# A nanobody against the helices and loops of ClpS

The surface covered by this nanobody lay across two helical stretches and neighbouring loops of bacterial ClpS, the ATP-dependent Clp protease adapter protein. It offered aromatic and aliphatic side chains, exposed backbone, a serine and an arginine.

Target sequence: MHLPPAPRDRYGPGSRTLREAHTVAQPVGPTTTPVRQPGTESEVSPDLPWDVIVWDDPVNLMSYVVFVFKRVFGFPDHLARKLMLEVHEQGRALVASEPREQAERYVHALHGYGLRATMERPS

Starting nanobody: EVQLVESGGGLVQPGGSLTLSCAASGFTFILDLMAWYRQAPGKKRELVAFILSNLDASYMDSVKGRFTISRDNAKNSVYLQMNSLRAEDTAVYYCAAILEIEPRLSWGQGTLVTVSS

Predicted structure:
């Protein structure tokens, strides 16, 4: 689900890294996803988000990964720990789903902190 | 730009102790995190320990109980007390830091620790 409406929670697994409380609460974190905007073009794929994936890397500490997730995405502690455990246990975790430019910025930031990160189209 | 200078490396026998020091300079911002990494020959660099500005510290499992990281915020310095050293601790140890405002790892040039009988 990477076609978000404007409102969303500050944290929640998957579709958003931060939640917007109801209509206008806190707009921090990944913004509302675009939708297939009919005015510019009819093709769907340019509007699809990119999934930002963090990969397990045994050279990094689990607590360091939690620190990075909180710093880059502003996650509350419990969400950062949940996603870190997902990286550790599943080998990877989806940490954001964003338009291409924002996903590229997240991947760049994660690389700056020394994490293994990629972006890919959702399947 | 953060400059990091490590010192205290050397040759030590198994079971011995060594203290590494690192001084940070060249900035006007607060260091959010200071850390020690190490790289043994032919291996990837790995995070050994890190410490936040509030003095919360974390360690890799293999060094817990043997190594202690500490920092002096007034001197912008981080220390690694290494006790009960083992041959597997032989590596180049690198000081690293993250500025609160520009969150990207900065690195020192490293100090060699050799644990050998």
């Amino acid at each position: 689900m990477h076609l978000p409406p404007a409102p969303r929670d500050r944290y929640g697994p998957g579709s958003r890294t931060l939640r917007e409380a109801h209509t206008v609460a806190q707009p921090v974190g990944p913004t509302t996803t675009p939708v297939r905007q009919p005015g510019t073009e009819s093709e769907v794929s340019p509007d699809l988000p990119w999934d930002v994936i963090v990969w397990d890397d045994p050279v990094n500490l689990m607590s360091y990964v939690v620190f990075v997730f909180k710093r880059v995405f502003g996650f509350p502690d419990h969400l950062a720990r949940k996603l870190m455990l997902e990286v550790h246990e599943q080998g990877r975790a989806l940490v954001a789903s964003e338009p291409r430019e924002q996903a590229e910025r997240y991947v760049h930031a994660l690389h700056g902190y020394g994490l293994r990160a990629t972006m890919e189209r959702p399947s | 730009e953060v400059q990091l200078v490590e010192s205290g490396g050397g040759l030590v026998q198994p079971g011995g102790s060594l203290t590494l020091s690192c001084a940070a300079s060249g900035f006007t911002f607060i260091l959010d995190l200071m850390a020690w990494y190490r790289q043994a020959p032919g291996k990837k660099r790995e995070l050994v320990a890190f410490i936040l500005s509030n003095l919360d510290a974390s360690y890799m499992d293999s060094v817990k109980g043997r190594f202690t990281i500490s920092r002096d915020n007034a001197k912008n310095s981080v220390y690694l007390q290494m006790n009960s050293l083992r041959a597997e601790d032989t590596a180049v140890y690198y000081c690293a830091a993250i500025l609160e405002i520009e969150p990207r790892l900065s690195w020192g040039q490293g100090t060699l620790v050799t644990v050998s009988s």

Nothing was measured experimentally; all structures and binding effects are computational predictions. Numbering runs sequentially along each chain, without an antibody scheme.

Initially, binder D32 in CDR1 formed a salt bridge with ClpS R71, while binder L33, L47, F50 and L52 covered target L61, Y64 and F67. CDR3 rested against target G112 and Y113. Backbone hydrogen bonds joined binder L47 to target V59, and binder L105 to target G112. Each candidate was made from, and compared with, the baseline, meaning the best design so far. Mutated positions always belong to the binder.

## The CDR2 and CDR3 contacts

The first candidate combined S to D at position 58, E to I at 102 and R to G at 104. It was predicted to bind worse. D58 kept serine's hydrogen bond to ClpS S63, but G104 only grazed the target. Binder P103 left target Y113, although binder L99 gained a backbone hydrogen bond to target R71. No single mutation could be blamed.

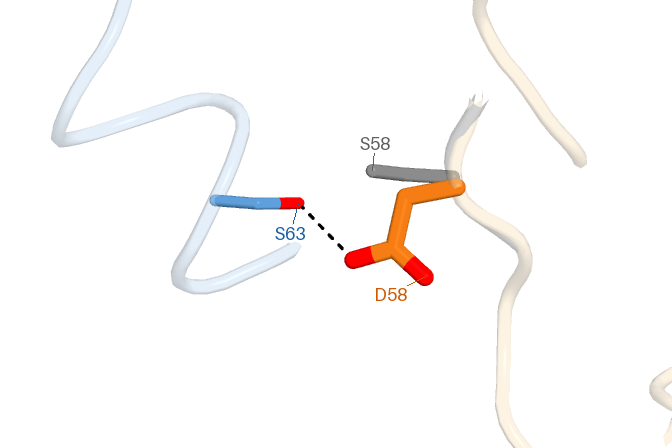
S to D at 58 beside ClpS S63, with the old side chain gray, the new one orange and target residues blue. Here and below, any dashes link polar atoms that lie close in one sampled model; the text follows the consensus of the predictions, so the two can differ.

Modeling suggested that Y to F at position 59 with L to D at 105 greatly loosened binding. No reliable arrangement emerged. Y59 had only brushed ClpS L61, whereas L105 had lain against ClpS Y113, so placing a charge beside that ring was the likelier cause.

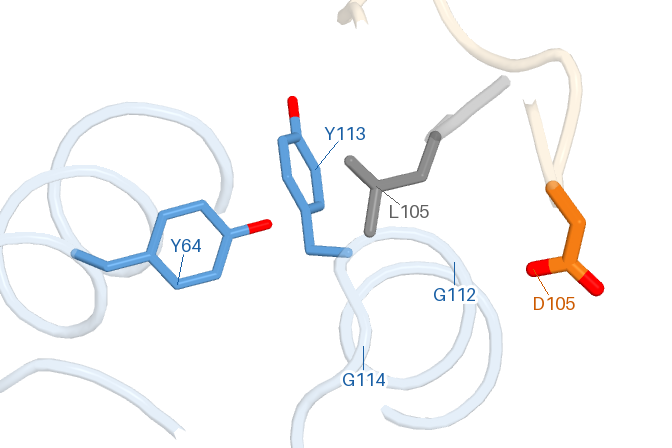
L to D at 105, overlaid on the earlier pose near ClpS Y64, G112 and Y113.

## CDR1 and the aromatic patch

G in place of aspartate came next: D to G at position 32 appeared to impair predicted binding severely. Aspartate had touched ClpS F67 and paired with its positively charged R71. Glycine, lacking a side chain, kept neither contact.

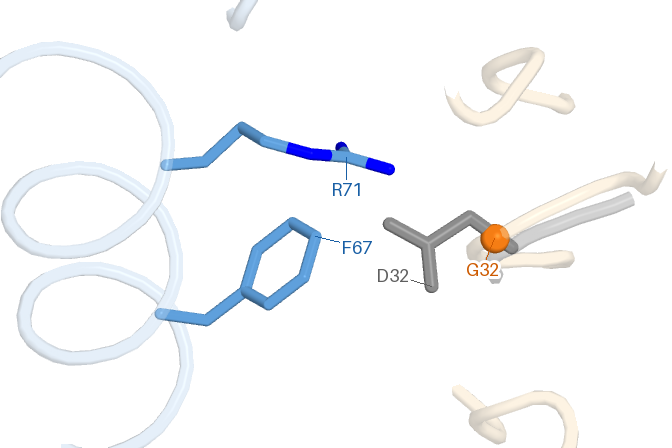
D to G at 32 beside ClpS F67 and R71.

The variant with D to W at position 32 was predicted to bind far worse. It could not be placed reliably. Tryptophan might seem a good neighbour for ClpS F67, but it is bulky and cannot replace the salt bridge.

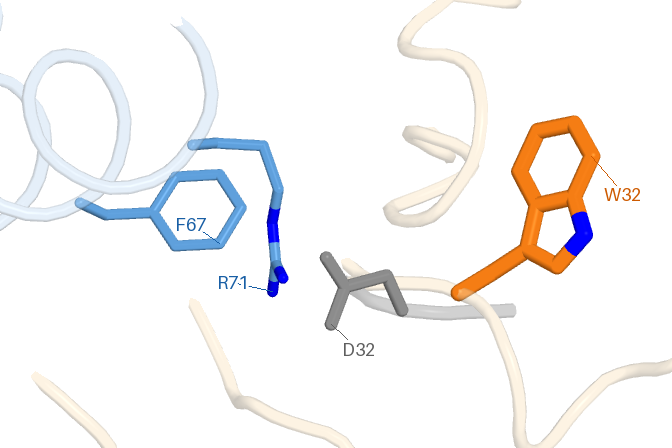
D to W at 32, overlaid on the earlier pose near ClpS F67 and R71.

Modeling suggested that F to D at position 50 sharply loosened binding. Phenylalanine had rested against ClpS L61, S63 and Y64. The new arrangement was uncertain, but a small, charged side chain probably suited this largely nonpolar patch poorly.

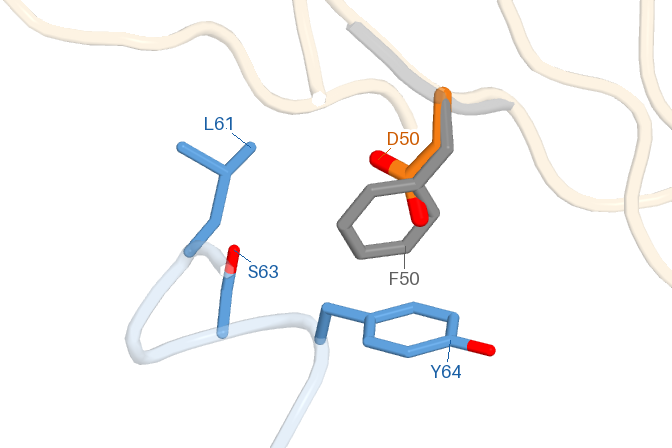
F to D at 50, overlaid on the earlier pose near ClpS L61, S63 and Y64.

D to N at position 32 with P to N at 103 appeared to leave predicted binding about the same, and the baseline stayed. The nanobody sat differently, however. N32 lost steady contact, while residue 103 left ClpS Y113 to touch target L61 and hydrogen-bond to the backbone of target M62. A tie in another pose said little about the original salt bridge.

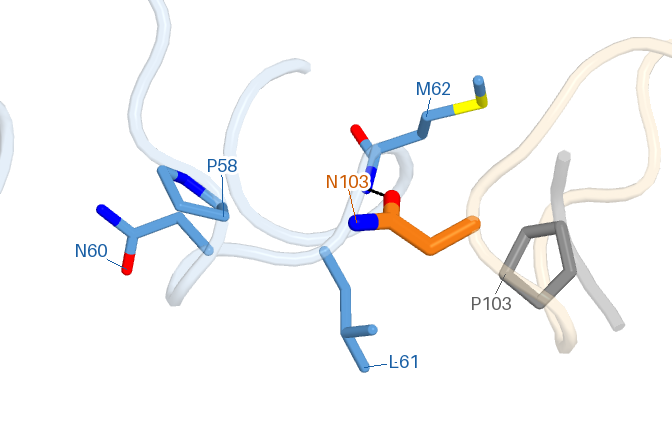
P to N at 103 near ClpS P58, N60, L61 and M62.

The candidate with F to I at position 50, L to V at 52 and P to M at 103 was predicted to bind far worse. No dependable pose was found. Smaller side chains at 50 and 52 may have covered ClpS Y64 and F67 less fully, though losing the proline beside target Y113 could also have mattered.

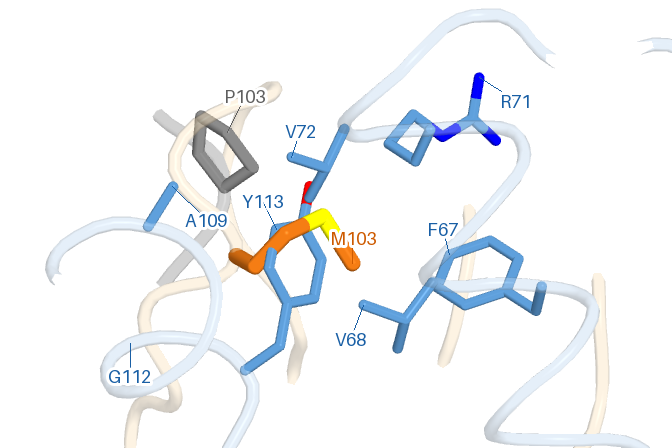
P to M at 103, overlaid on the earlier pose near ClpS F67, R71 and Y113.

Modeling suggested that L to W at position 52 with L to F at 105 greatly weakened binding. The leucines had met ClpS F67 and Y113, respectively. Larger, stiffer rings may not have fitted, but the variant's placement was too uncertain to tell.

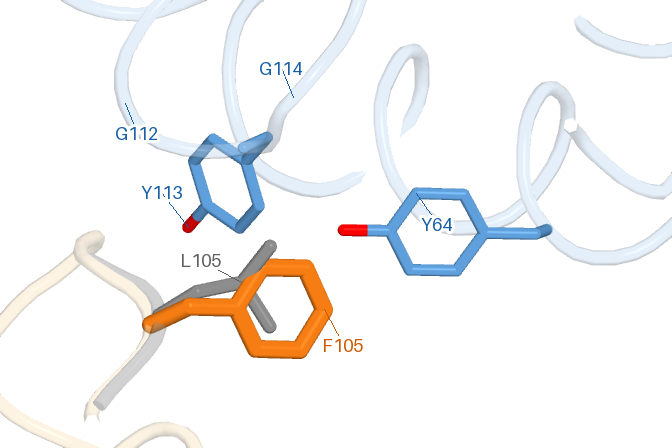
L to F at 105, overlaid on the earlier pose near ClpS Y64, G112 and Y113.

## Around ClpS R71 and Y113

N to S at position 54 with I to N at 101 appeared to improve predicted binding, and this became the baseline. Neither position had steadily touched ClpS, and N101 now only brushed its R71. Elsewhere, binder L99 and E100 gained backbone hydrogen bonds to that arginine, binder K44 reached target V59, and binder D32 left target F67. The benefit may have been indirect, through a resettled CDR3.

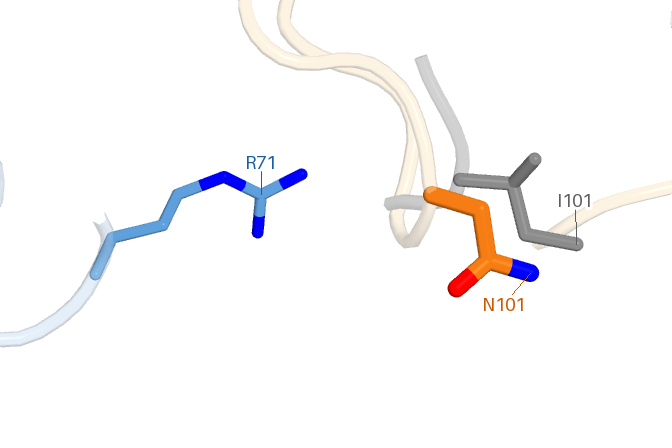
I to N at 101 beside ClpS R71.

The variant with D to N at position 32 alone was predicted to bind far worse. Asparagine touched ClpS F67 and R71, but the salt bridge was gone. Because the two side chains are nearly the same size, this pointed to charge as the important property.

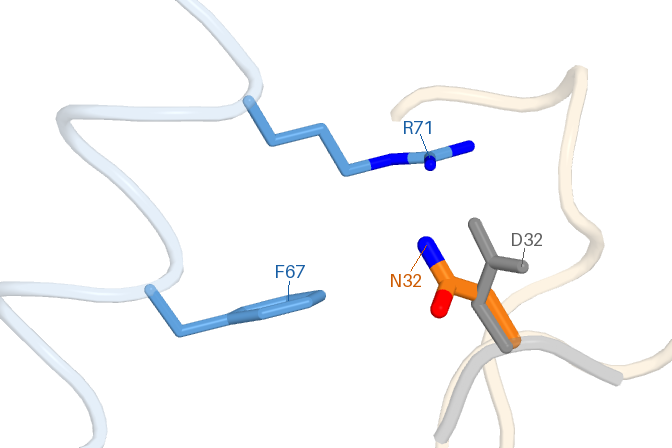
D to N at 32 beside ClpS F67 and R71.

The modeled complex suggested that R to G at position 104 tightened binding, and it was carried forward. Arginine had leaned on ClpS G112; glycine instead made a backbone hydrogen bond to target Y113, perhaps helped by its flexibility. Binder D32 regained target F67, while binder P103 lost its hold on the tyrosine. The same mutation had been in the losing first candidate, with different companions and another baseline.

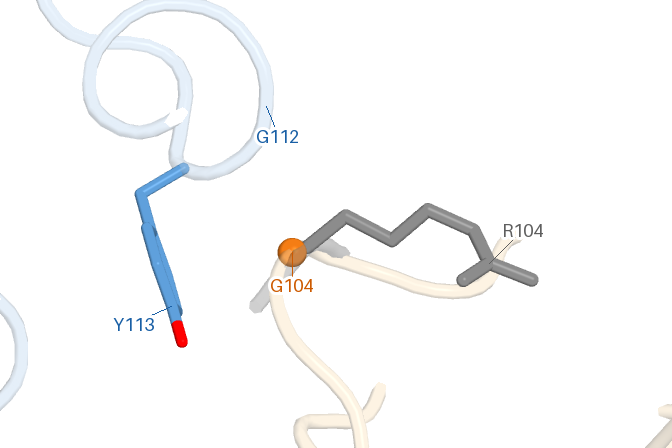
R to G at 104 beside ClpS G112 and Y113.

Together, D to V at position 32, I to W at 98 and E to Q at 102 appeared to impair predicted binding severely. No trustworthy pose remained. Valine could not form the salt bridge, and tryptophan may have crowded the space I98 had filled among ClpS Y64, F67 and Y113. The fate of E102's backbone hydrogen bond to target R71 was unknown.

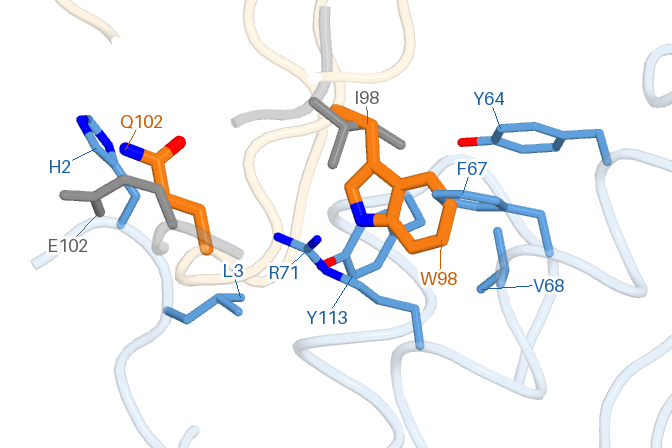
I to W at 98 and E to Q at 102, overlaid on the earlier pose near ClpS Y64, F67, R71 and Y113.

The candidate with F to Y at position 50 and L to D at 99 was predicted to bind about as well, and was not adopted. Tyrosine preserved the ring's contacts and added hydrogen bonds to ClpS S63, while D99 kept the backbone bond to target R71. New hydrogen bonds often merely repay the cost of displacing water, which may explain the tie.

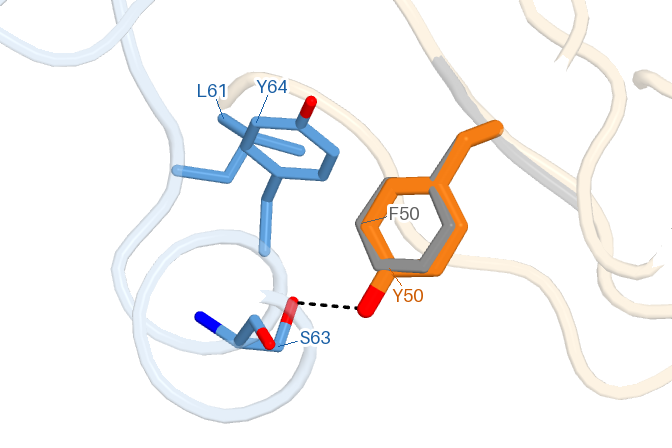
F to Y at 50 beside ClpS L61, S63 and Y64.

The modeled complex suggested that L to H at position 99 with P to K at 103 greatly loosened binding. The pose changed, and H99 lost the backbone bond to ClpS R71. Where proline had grazed target Y113, lysine reached target L61 and the backbone of target P58 and V59, apparently without compensating.

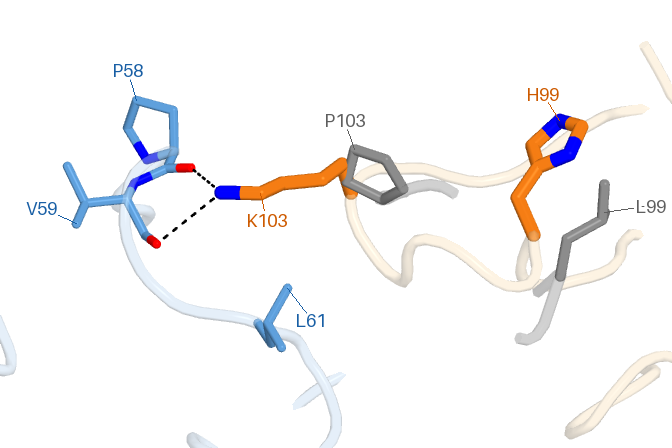
P to K at 103 and L to H at 99, with ClpS P58, V59 and L61.

## CDR2 and its surroundings

A to P at position 57 appeared to impair predicted binding. Neither residue steadily touched ClpS, so contacts did not explain the loss. Proline may have strained the backbone beside binder S58, the partner of target S63.

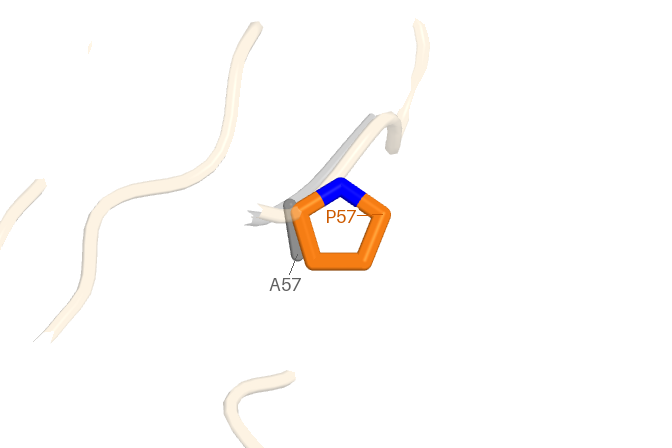
A to P at 57, with no target residue close enough to draw.

The variant with D to I at position 32 and F to W at 50 was predicted to bind far worse. Isoleucine kept contact with ClpS F67 but lost the salt bridge. Tryptophan hydrogen-bonded to target S63 and traded target L61 for F67. The missing charge might have sufficed, leaving tryptophan's own effect unclear.

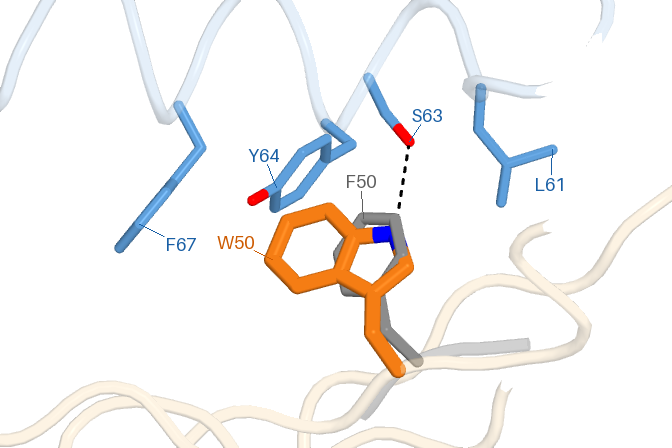
F to W at 50 beside ClpS L61, S63, Y64 and F67.

Modeling suggested that F to V at position 50 sharply loosened binding. The nanobody found no convincing placement. Valine is hydrophobic, but was probably too short to span ClpS L61, S63 and Y64 as the ring had.

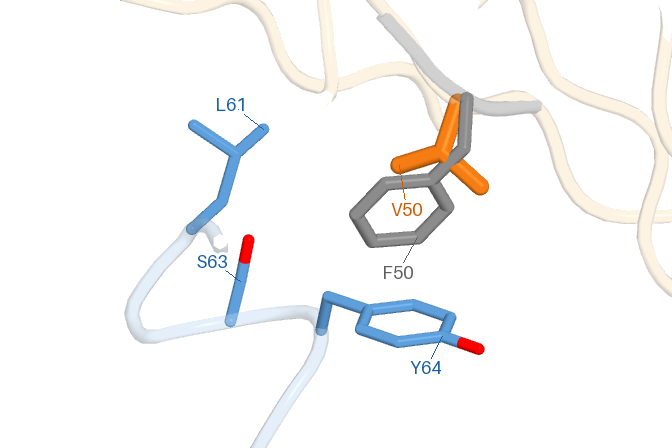
F to V at 50, overlaid on the earlier pose near ClpS L61, S63 and Y64.

## The periphery and CDR3

F to G at position 29, D to K at 56 and E to I at 102 together appeared to improve predicted binding, and all entered the baseline. Positions 29 and 56 made no lasting target contact before or after. Residue 102 lost its backbone bond to ClpS R71, and binder D32 slipped off target F67. The contacts did not explain this gain.

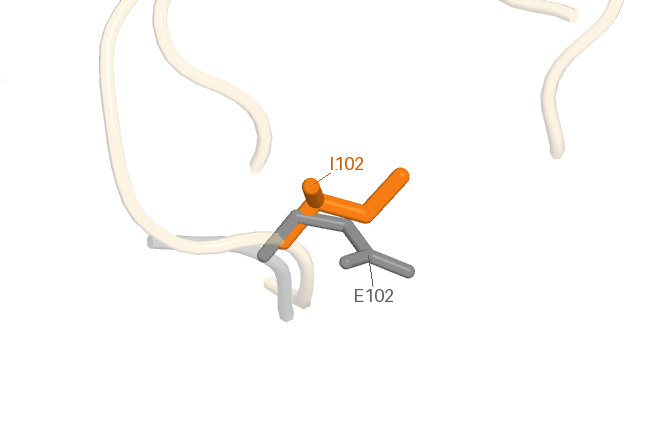
E to I at 102, with no target residue near enough to show.

The variant with L to K at position 105 was predicted to bind far worse. Lysine still lay against ClpS Y113 and added hydrogen bonds to that residue's backbone and to target Y64, but the backbone pairing with target G112 disappeared. That loss, or the cost of partly burying a charge, probably outweighed the additions.

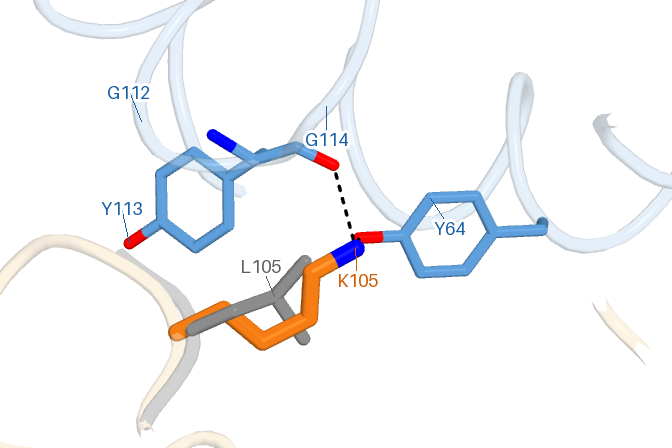
L to K at 105 beside ClpS Y64, G112, Y113 and G114.

## The whole interface

The best design carried F to G at 29, N to S at 54, D to K at 56, I to N at 101, E to I at 102 and R to G at 104. It was predicted to bind far better than the start, with a confidently modeled interface.

Final nanobody: EVQLVESGGGLVQPGGSLTLSCAASGFTGILDLMAWYRQAPGKKRELVAFILSSLKASYMDSVKGRFTISRDNAKNSVYLQMNSLRAEDTAVYYCAAILENIPGLSWGQGTLVTVSS

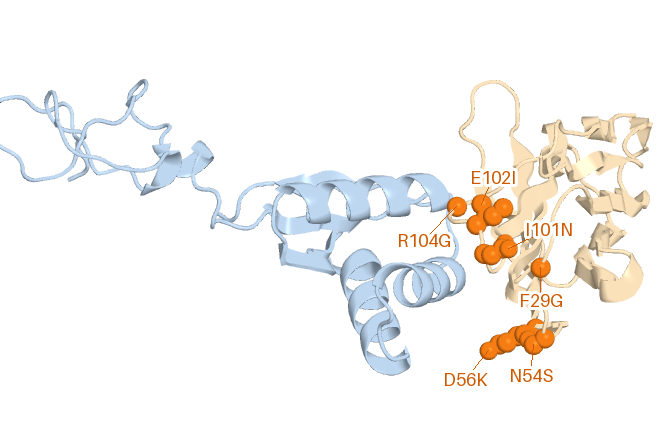
The final complex, with ClpS pale blue, the nanobody pale orange and side chains that differ from the start as orange spheres.

The predictions favored a binder with aspartate at 32 facing target R71, phenylalanine or possibly tyrosine at 50 over target L61 and Y64, and leucine at 105 against target Y113. Aliphatic binder residues at 33, 47, 52 and 98 completed the nonpolar cover, though none was tested alone. The favored design also used backbone hydrogen bonds: binder 47 to target V59, 99 and 100 to target R71, glycine 104 to target Y113, and 105 to target G112.

In this pose, the predictions argued against removing the charge at 32, shrinking the side chain at 50, or introducing a charge at 105 or proline at 57. Candidates with bulkier rings at 52, 98 or 105 also fared poorly, though always with accompanying mutations. The predicted gains came from changes around the edges that left the central side chains in place.